Client: The target is a cupin domain-containing protein from Nocardioides.

Its sequence: MSAKEDGRVDLTRVAAELVGDLGNHASGRTARTIVHGSGLRTVVMALDTGRELADHKAPGPAVLQVLRGELELRWEGEVAVLREGELIPIPDAIHAVHAQTRCAFMLSVALPSA

The starting nanobody: QVQLVESGGGLVQAGGSLRLSCAASGFTFRIIRTHWYRQAPGKEREWVAAILSSPGTTHYADSVKGRFTISRDNAKNTVYLQMNSLKPEDTAVYYCNVLEKRSAFFARDYWGQGTQVTVSA

Backbone model:
């Protein structure tokens, strides 16, 4: 339903499906890989209210785009407050995501190339 | 100099109530959000509740919905957590976490020292 035969993906529907499925996962987290190519990976994730993605560092240049709801991107004592429709480059630092509401966001990561 | 002082913790029996306070002072810029977190011995920190300074919207973790109420007294620059129908699993050190606005999209967070809540069976 979310992916078309020509490779198009309806991100609004993916976000809604992942948020809608949160109640079926004890972790309060759902995810779907959208693009997994040699130079770029894109994952949509959803988090239940108050859930966090643990501290980690992106393996390459990355952006976070909020598709639904509201979240905080936290790193080194800084907090970016983001809501639906906003995009931020992920800092080159250990960071965490905190869901202020039920939310869905897209992580796009450029992979190291030759 | 920024200070956050939590108070109101203590020992209470299951089914009882406590009201926590987080008094904020020394901030240069507007506080835009206050969170309560808690951490039980040997467990990871857990988010509990949040209040936005404008328009005052509140959010709660599922585990506390209907039992806890977060509120703000702007005149005293203090955020409260009213905890009702307390259970032994609510036992933890409770921390306030305050976000001070830095720009349109960025805030700096500050943490209090914590207040102990112990709920006996």
């Amino acid at each position: 339903m979310s992916a078309k035969e020509d490779g198009r993906v309806d991100l609004t529907r993916v976000a809604a499906e992942l948020v809608g499925d949160l109640g079926n996962h004890a972790s309060g987290r759902t995810a779907r890989t959208i693009v997994h190519g040699s130079g770029l990976r894109t994952v949509v994730m959803a988090l239940d209210t108050g859930r966090e993605l643990a501290d980690h560092k992106a393996p390459g240049p990355a952006v976070l785009q909020v598709l639904r709801g509201e979240l905080e991107l936290r790193w080194e004592g800084e907090v970016a407050v983001l809501r639906e429709g906003e995009l931020i480059p992920i800092p080159d630092a250990i960071h965490a995501v905190h869901a202020q509401t039920r939310c869905a966001f897209m992580l796009s990561v450029a992979l190291p190339s030759a | 100099q920024v200070q956050l002082v939590e108070s109101g913790g203590g020992l209470v029996q299951a089914g009882g109530s406590l009201r926590l306070s987080c008094a904020a002072s020394g901030f240069t810029f507007r506080i835009i959000r206050t969170h309560w977190y808690r951490q039980a011995p040997g467990k990871e920190r857990e988010w509990v509740a949040a209040i936005l300074s404008s328009p005052g919207t509140t959010h709660y973790a599922d585990s506390v919905k209907g039992r806890f109420t977060i509120s703000r007294d702007n005149a005293k620059n203090t955020v409260y957590l009213q905890m009702n129908s307390l259970k032994p699993e609510d036992t933890a050190v409770y921390y306030c976490n305050v976000l001070e606005k830095r720009s349109a999209f960025f805030a700096r967070d500050y943490w209090g020292q914590g207040t102990q809540v112990t709920v006996s069976a």

Consultant: The structures and binding changes we discuss are all computed predictions, not measurements.

Client: What does the swap D109E do in the binder's CDR3?

Consultant: It is predicted to stabilize the complex, so this variant becomes the template for the next step. Like aspartate, glutamate makes a backbone hydrogen bond with target G77 and touches V79. It adds packing against G77 but gives up the salt bridge to target R74. Binder N97 also loses its bond to R74, while binder Y37 gains hydrogen bonds to target R74 and H98, and binder R108 gains one to the backbone of target E76. The benefit may come from this wider rearrangement.

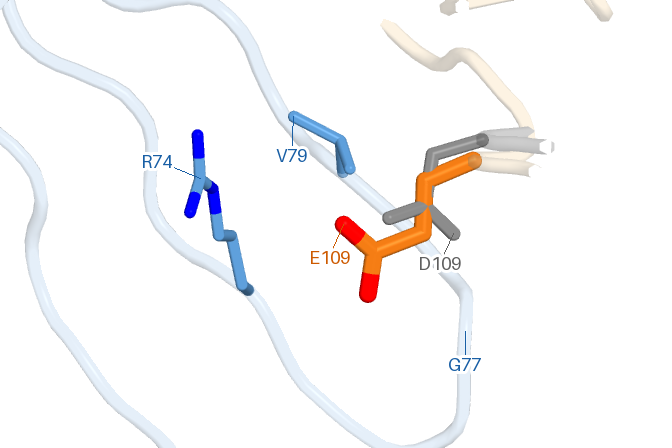
D109E, with the old side chain gray, the new one orange, and target R74, G77 and V79 blue. The close-ups each come from a single predicted structure, whose polar contacts are dashed; the text counts only contacts that most of the models share.

Client: What about L52Y, in CDR2?

Consultant: The modelled interface deteriorates sharply. The leucine only grazes target Q100, and the tyrosine variant cannot be placed reliably on the target. The ring may be hard to accommodate, but there are no new contacts to judge from.

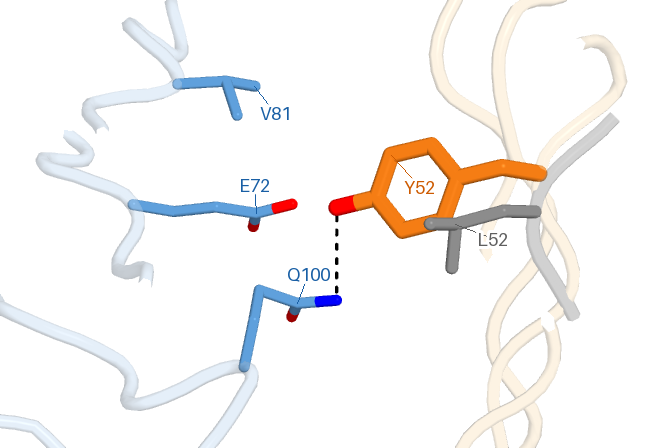
L52Y beside target E72, V81 and Q100.

Client: And A107F, in CDR3?

Consultant: It is predicted to impair binding severely. The alanine pairs backbone to backbone with V79, in a target strand, and with phenylalanine no dependable arrangement emerges. Such pairing needs the chains to lie close together, which a large side chain could prevent.

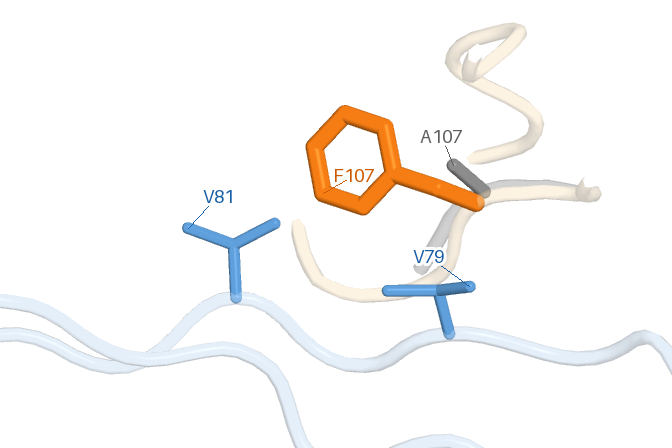
A107F with target V79 and V81.

Client: How does H35K, in CDR1, fare?

Consultant: It gives a much poorer predicted binder. The histidine hydrogen-bonds to target E72. Lysine might seem a natural partner for that acid, yet this variant's placement is uncertain, suggesting that a flexible positive charge cannot replace the ring's hydrogen-bonding geometry.

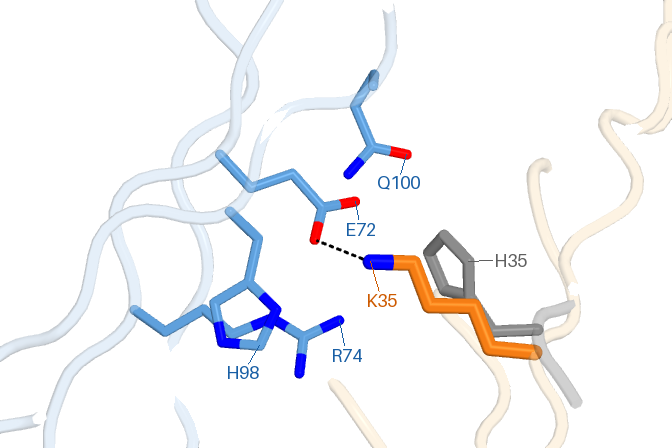
H35K among target E72, R74, H98 and Q100.

Client: What happens with E109F?

Consultant: The predicted effect is negative, and the template keeps glutamate. Phenylalanine preserves the backbone bond to target G77 and lies against R74, G77 and E78, but leaves V79. Binder N97 regains its bond to target R74 as binder Y37 loses its own, and binder F105 loses a backbone bond to target V81. The ring may be shifting CDR3 along the strand.

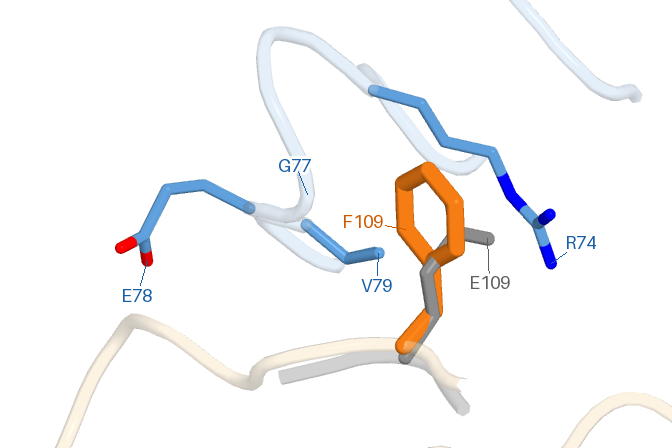
E109F with target R74, G77, E78 and V79.

Client: Suppose R33Y in CDR1 comes together with R108N in CDR3?

Consultant: That pair is predicted to destabilize the complex greatly. Binder R33 forms salt bridges with target E70 and E72, touches V81 and hydrogen-bonds to Q100. Binder R108 bridges to target E78 and contacts E76 and G77. The variant has no trustworthy pose. Removing two positive charges from an acidic interface is a plausible cause, though their shares cannot be separated.

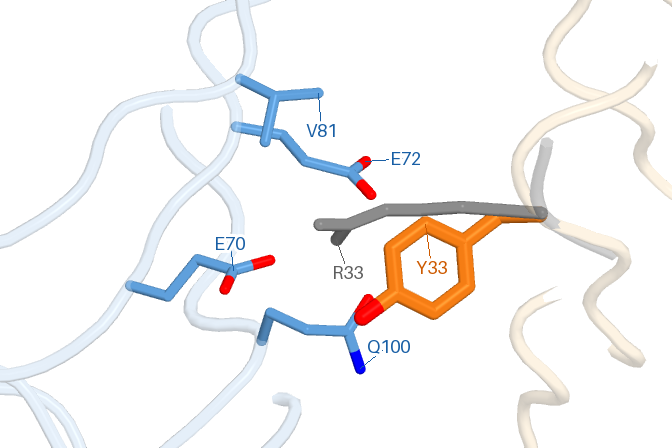
R33Y, laid onto the template's pose, with target E70, E72, V81 and Q100.

Client: What does E109H give?

Consultant: A far poorer predicted binder. Glutamate rests against target G77 and V79, whereas the histidine variant finds no convincing fit. Both rings tried here fall below glutamate, but the contacts do not explain why histidine does so badly.

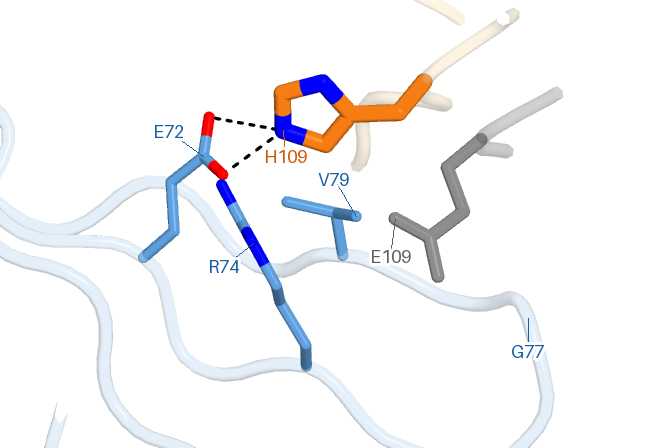
E109H near target E72, R74, G77 and V79.

Client: How about A107I with R108Q?

Consultant: The modelled interface deteriorates badly, leaving the binder's position unresolved. Branched isoleucine may crowd the backbone pairing with target V79, and neutral glutamine cannot reproduce arginine's salt bridge to target E78. Either swap, or both, could be responsible.

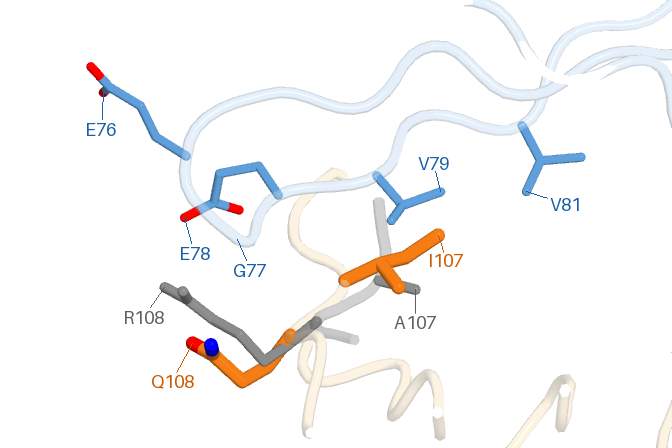
A107I and R108Q with target E76, G77, E78, V79 and V81.

Client: And R33Y combined with N97D, in CDR3?

Consultant: The predicted effect is strongly negative, with no reliable geometry to inspect. In the template, binder N97 only brushes target R74. Aspartate could in principle attract that arginine, but it does not rescue a design that again lacks R33's salt bridges to target E70 and E72.

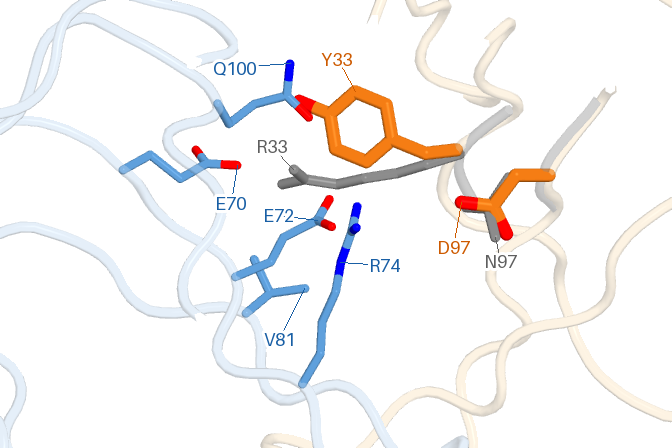
R33Y and N97D, overlaid on the template's pose, with target E70, E72, R74, V81 and Q100.

Client: What comes of F106W, in CDR3?

Consultant: It is predicted to impair binding. Phenylalanine sits against target W75, A80 and I88. Tryptophan keeps those neighbours and adds target E78 and V79, while binder F105 picks up I88. The contacts do not explain the decline, and they show that wider packing need not mean a better prediction.

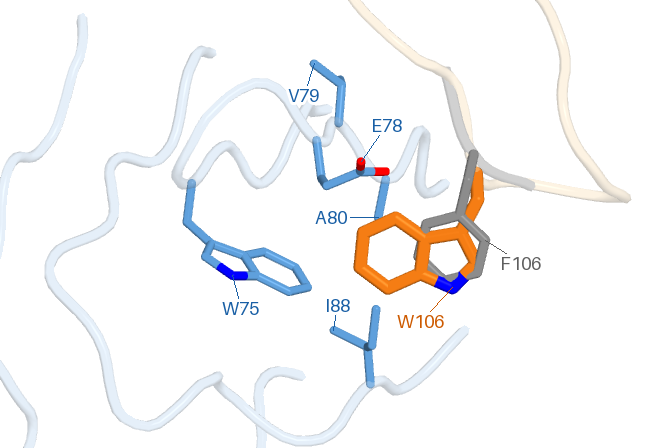
F106W with target W75, E78, V79, A80 and I88.

Client: What about A107L?

Consultant: It is predicted to destabilize the complex severely, and the binder cannot be positioned with confidence. Here, as with phenylalanine, a larger hydrophobic residue is the only change. Together with the isoleucine step, that suggests little spare room where alanine's backbone meets target V79.

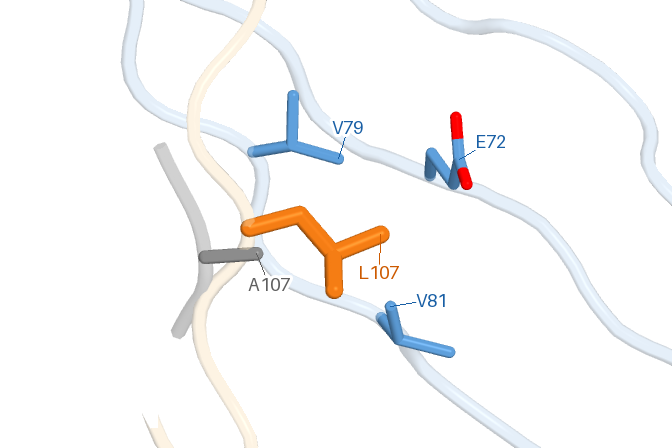
A107L beside target E72, V79 and V81.

Client: How does H35Y compare with the template?

Consultant: It is a poorer predicted binder. Tyrosine keeps the hydrogen bond to target E72, adds one to Q100 and leans on H98. Target R74 gains binder N97 and E109 as partners but loses binder Y37, and binder H59 comes away from target Q100. The larger ring seems to preserve the bonding role at some cost to its neighbours.

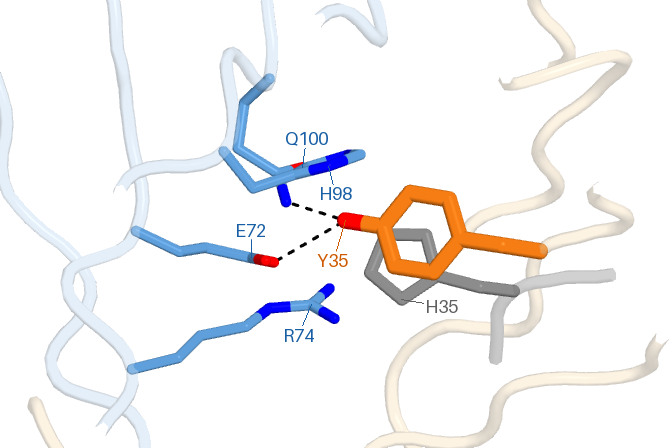
H35Y among target E72, R74, H98 and Q100.

Client: And L99I, in CDR3?

Consultant: The modelled interface deteriorates greatly. Leucine lies against target V79, and the isoleucine variant yields no credible pose. The two residues are the same size but branch at different points, so shape probably matters here beyond hydrophobicity.

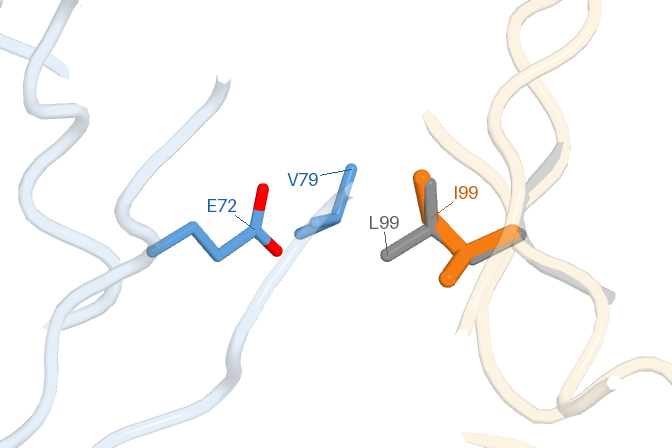
L99I, placed on the template's pose, with target E72 and V79.

Client: What do F106I and E109Q do together?

Consultant: They are predicted to improve binding, and both enter the template. Isoleucine touches only target A80, giving up W75 and I88. Glutamine retains glutamate's backbone bond to target G77 and its packing against G77 and V79, while binder H35 gains a hydrogen bond to target R74. Neither swap can take the credit alone, but this combination apparently needs neither an aromatic ring at 106 nor a negative charge at 109.

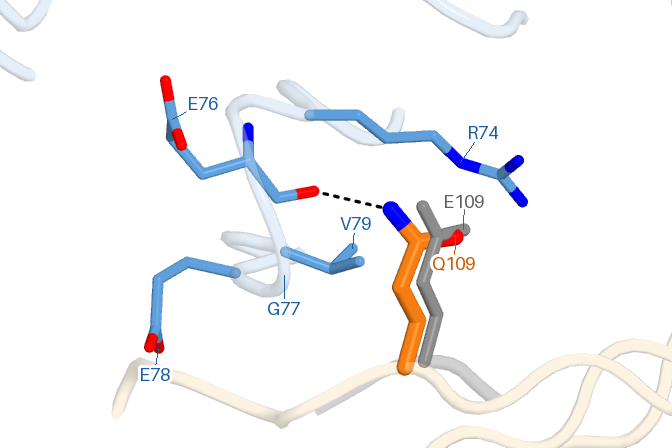
E109Q with target R74, E76, G77, E78 and V79.

Client: What about F105L with R108L, both in CDR3?

Consultant: The predicted effect is strongly negative. In this template, binder F105 only skims target V79, A80 and V81, and leucine there gains a backbone bond to V81. Leucine at 108 still touches target E78 but cannot form arginine's salt bridge. That loss may outweigh both the new bond and the easing of a like-charge approach between binder D62 and target D48, although neither swap is tested alone.

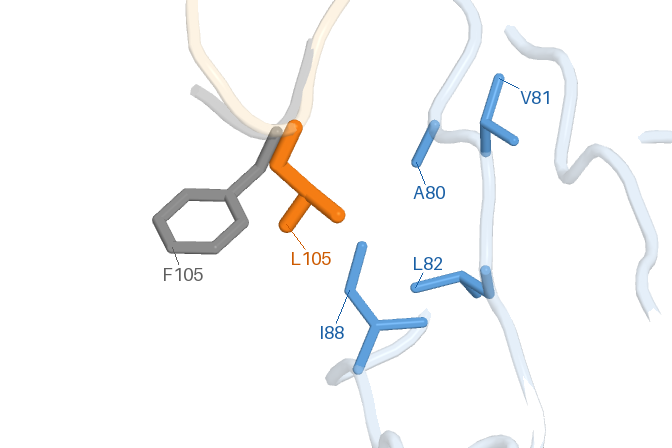
F105L near target A80, V81, L82 and I88.

Client: And R33L paired with L52Y?

Consultant: The result is a much poorer predicted binder. Leucine at 33 hardly reaches target E72 and Q100, so the salt bridges to E70 and E72 disappear, along with a potentially repulsive approach to target R83. Tyrosine at 52 turns faint contacts into a hydrogen bond to E70 and packing against Q100, while binder H35 loses its bond to target R74. The tyrosine's gains seem too small to replace the arginine.

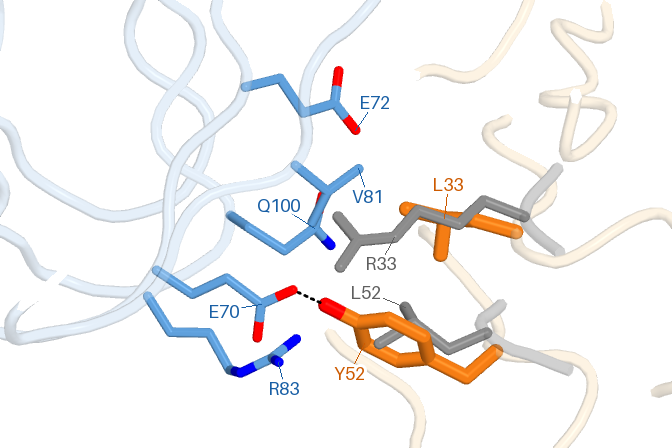
R33L and L52Y with target E70, E72, V81, R83 and Q100.

Client: What does H35E do?

Consultant: It is predicted to impair binding drastically, and no clear binding mode remains. The template's histidine hydrogen-bonds to both target E72 and R74. Glutamate might suit the arginine, but it would probably be repelled by E72.

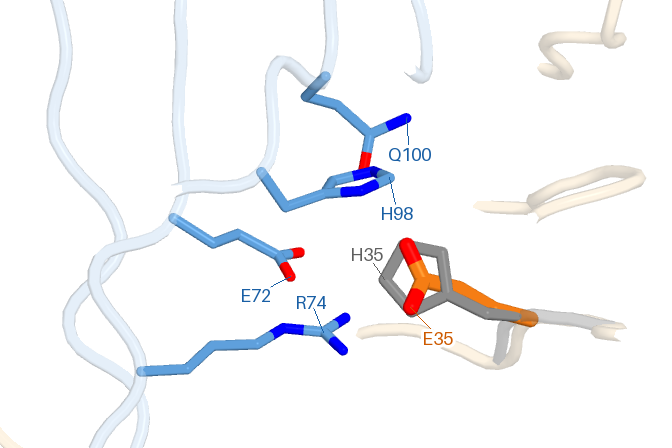
H35E, laid onto the template's pose, with target E72, R74, H98 and Q100.

Client: How does R33Q fare?

Consultant: It is predicted to destabilize the complex greatly, leaving the binder's placement in doubt. Glutamine can hydrogen-bond, but it is shorter than arginine and has no charge to offer target E70 and E72. This step isolates position 33, and it supports the idea that those salt bridges anchor the interface.

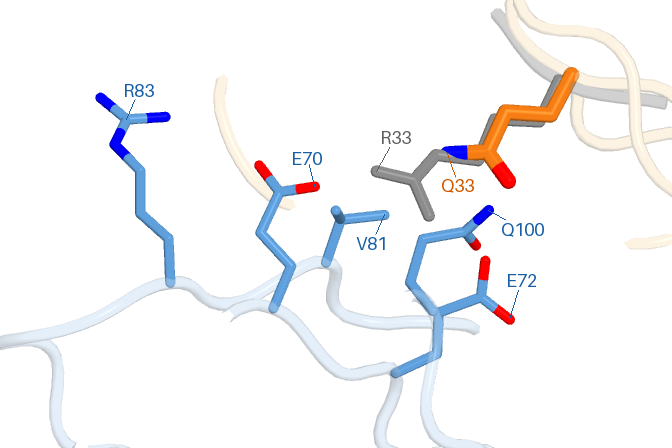
R33Q with target E70, E72, V81, R83 and Q100.

Client: And L99I together with I106L?

Consultant: The modelled interface deteriorates steeply. In the template, these positions touch target V79 and A80 respectively, while the variant's contacts are too uncertain to read. L99I is heavily penalized on its own in the earlier template, so it may account for this result, and we learn little about leucine at 106.

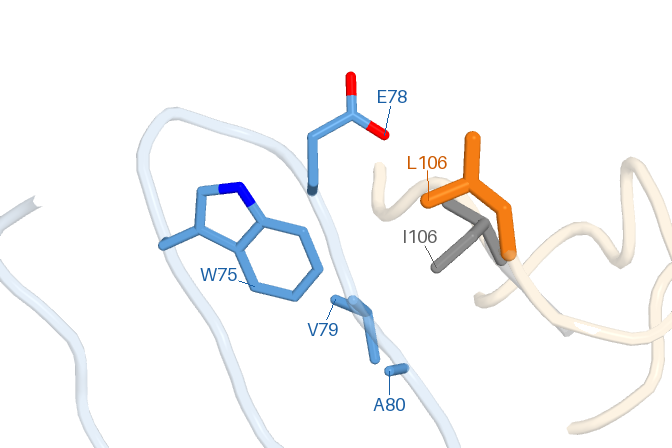
I106L beside target W75, E78, V79 and A80.

Client: Which design comes out best overall?

Consultant: The one carrying F106I and D109Q relative to the start, with position 109 reached by way of glutamate. It is a far better predicted binder than the starting nanobody, though confidence in its modelled interface is only moderate.

Its sequence: QVQLVESGGGLVQAGGSLRLSCAASGFTFRIIRTHWYRQAPGKEREWVAAILSSPGTTHYADSVKGRFTISRDNAKNTVYLQMNSLKPEDTAVYYCNVLEKRSAFIARQYWGQGTQVTVSA

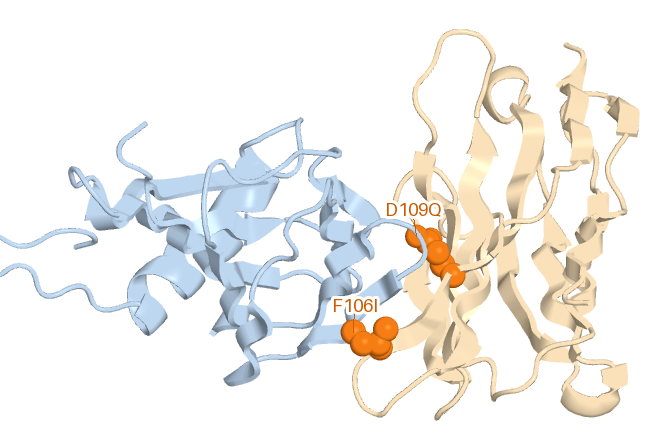
The whole final complex, with the target pale blue, the binder pale orange, and the side chains changed by F106I and D109Q as orange spheres.

Client: So what does this target want from a binder?

Consultant: The predictions favor arginine at binder position 33, facing target E70 and E72, and histidine at 35, linking target E72 and R74. Arginine at 108, opposite target E78, also looks worth keeping, though it is only ever changed alongside another residue.

Along the target's stretch from G77 to A80, they favor a close-fitting CDR3: leucine at 99, a small alanine at 107 for backbone pairing, and isoleucine at 106 combined with glutamine at 109. In the binder's framework, Y37 hydrogen-bonds to target E52, R74 and H98, and W47 covers target T49, G50 and H98, but no step tests either.

They disfavor replacing binder R33 or H35, enlarging 107, and putting isoleucine at 99, tryptophan at 106, tyrosine at 52 or a ring at 109. On this surface, the predictions reward matched charge and precise fit more than added bulk.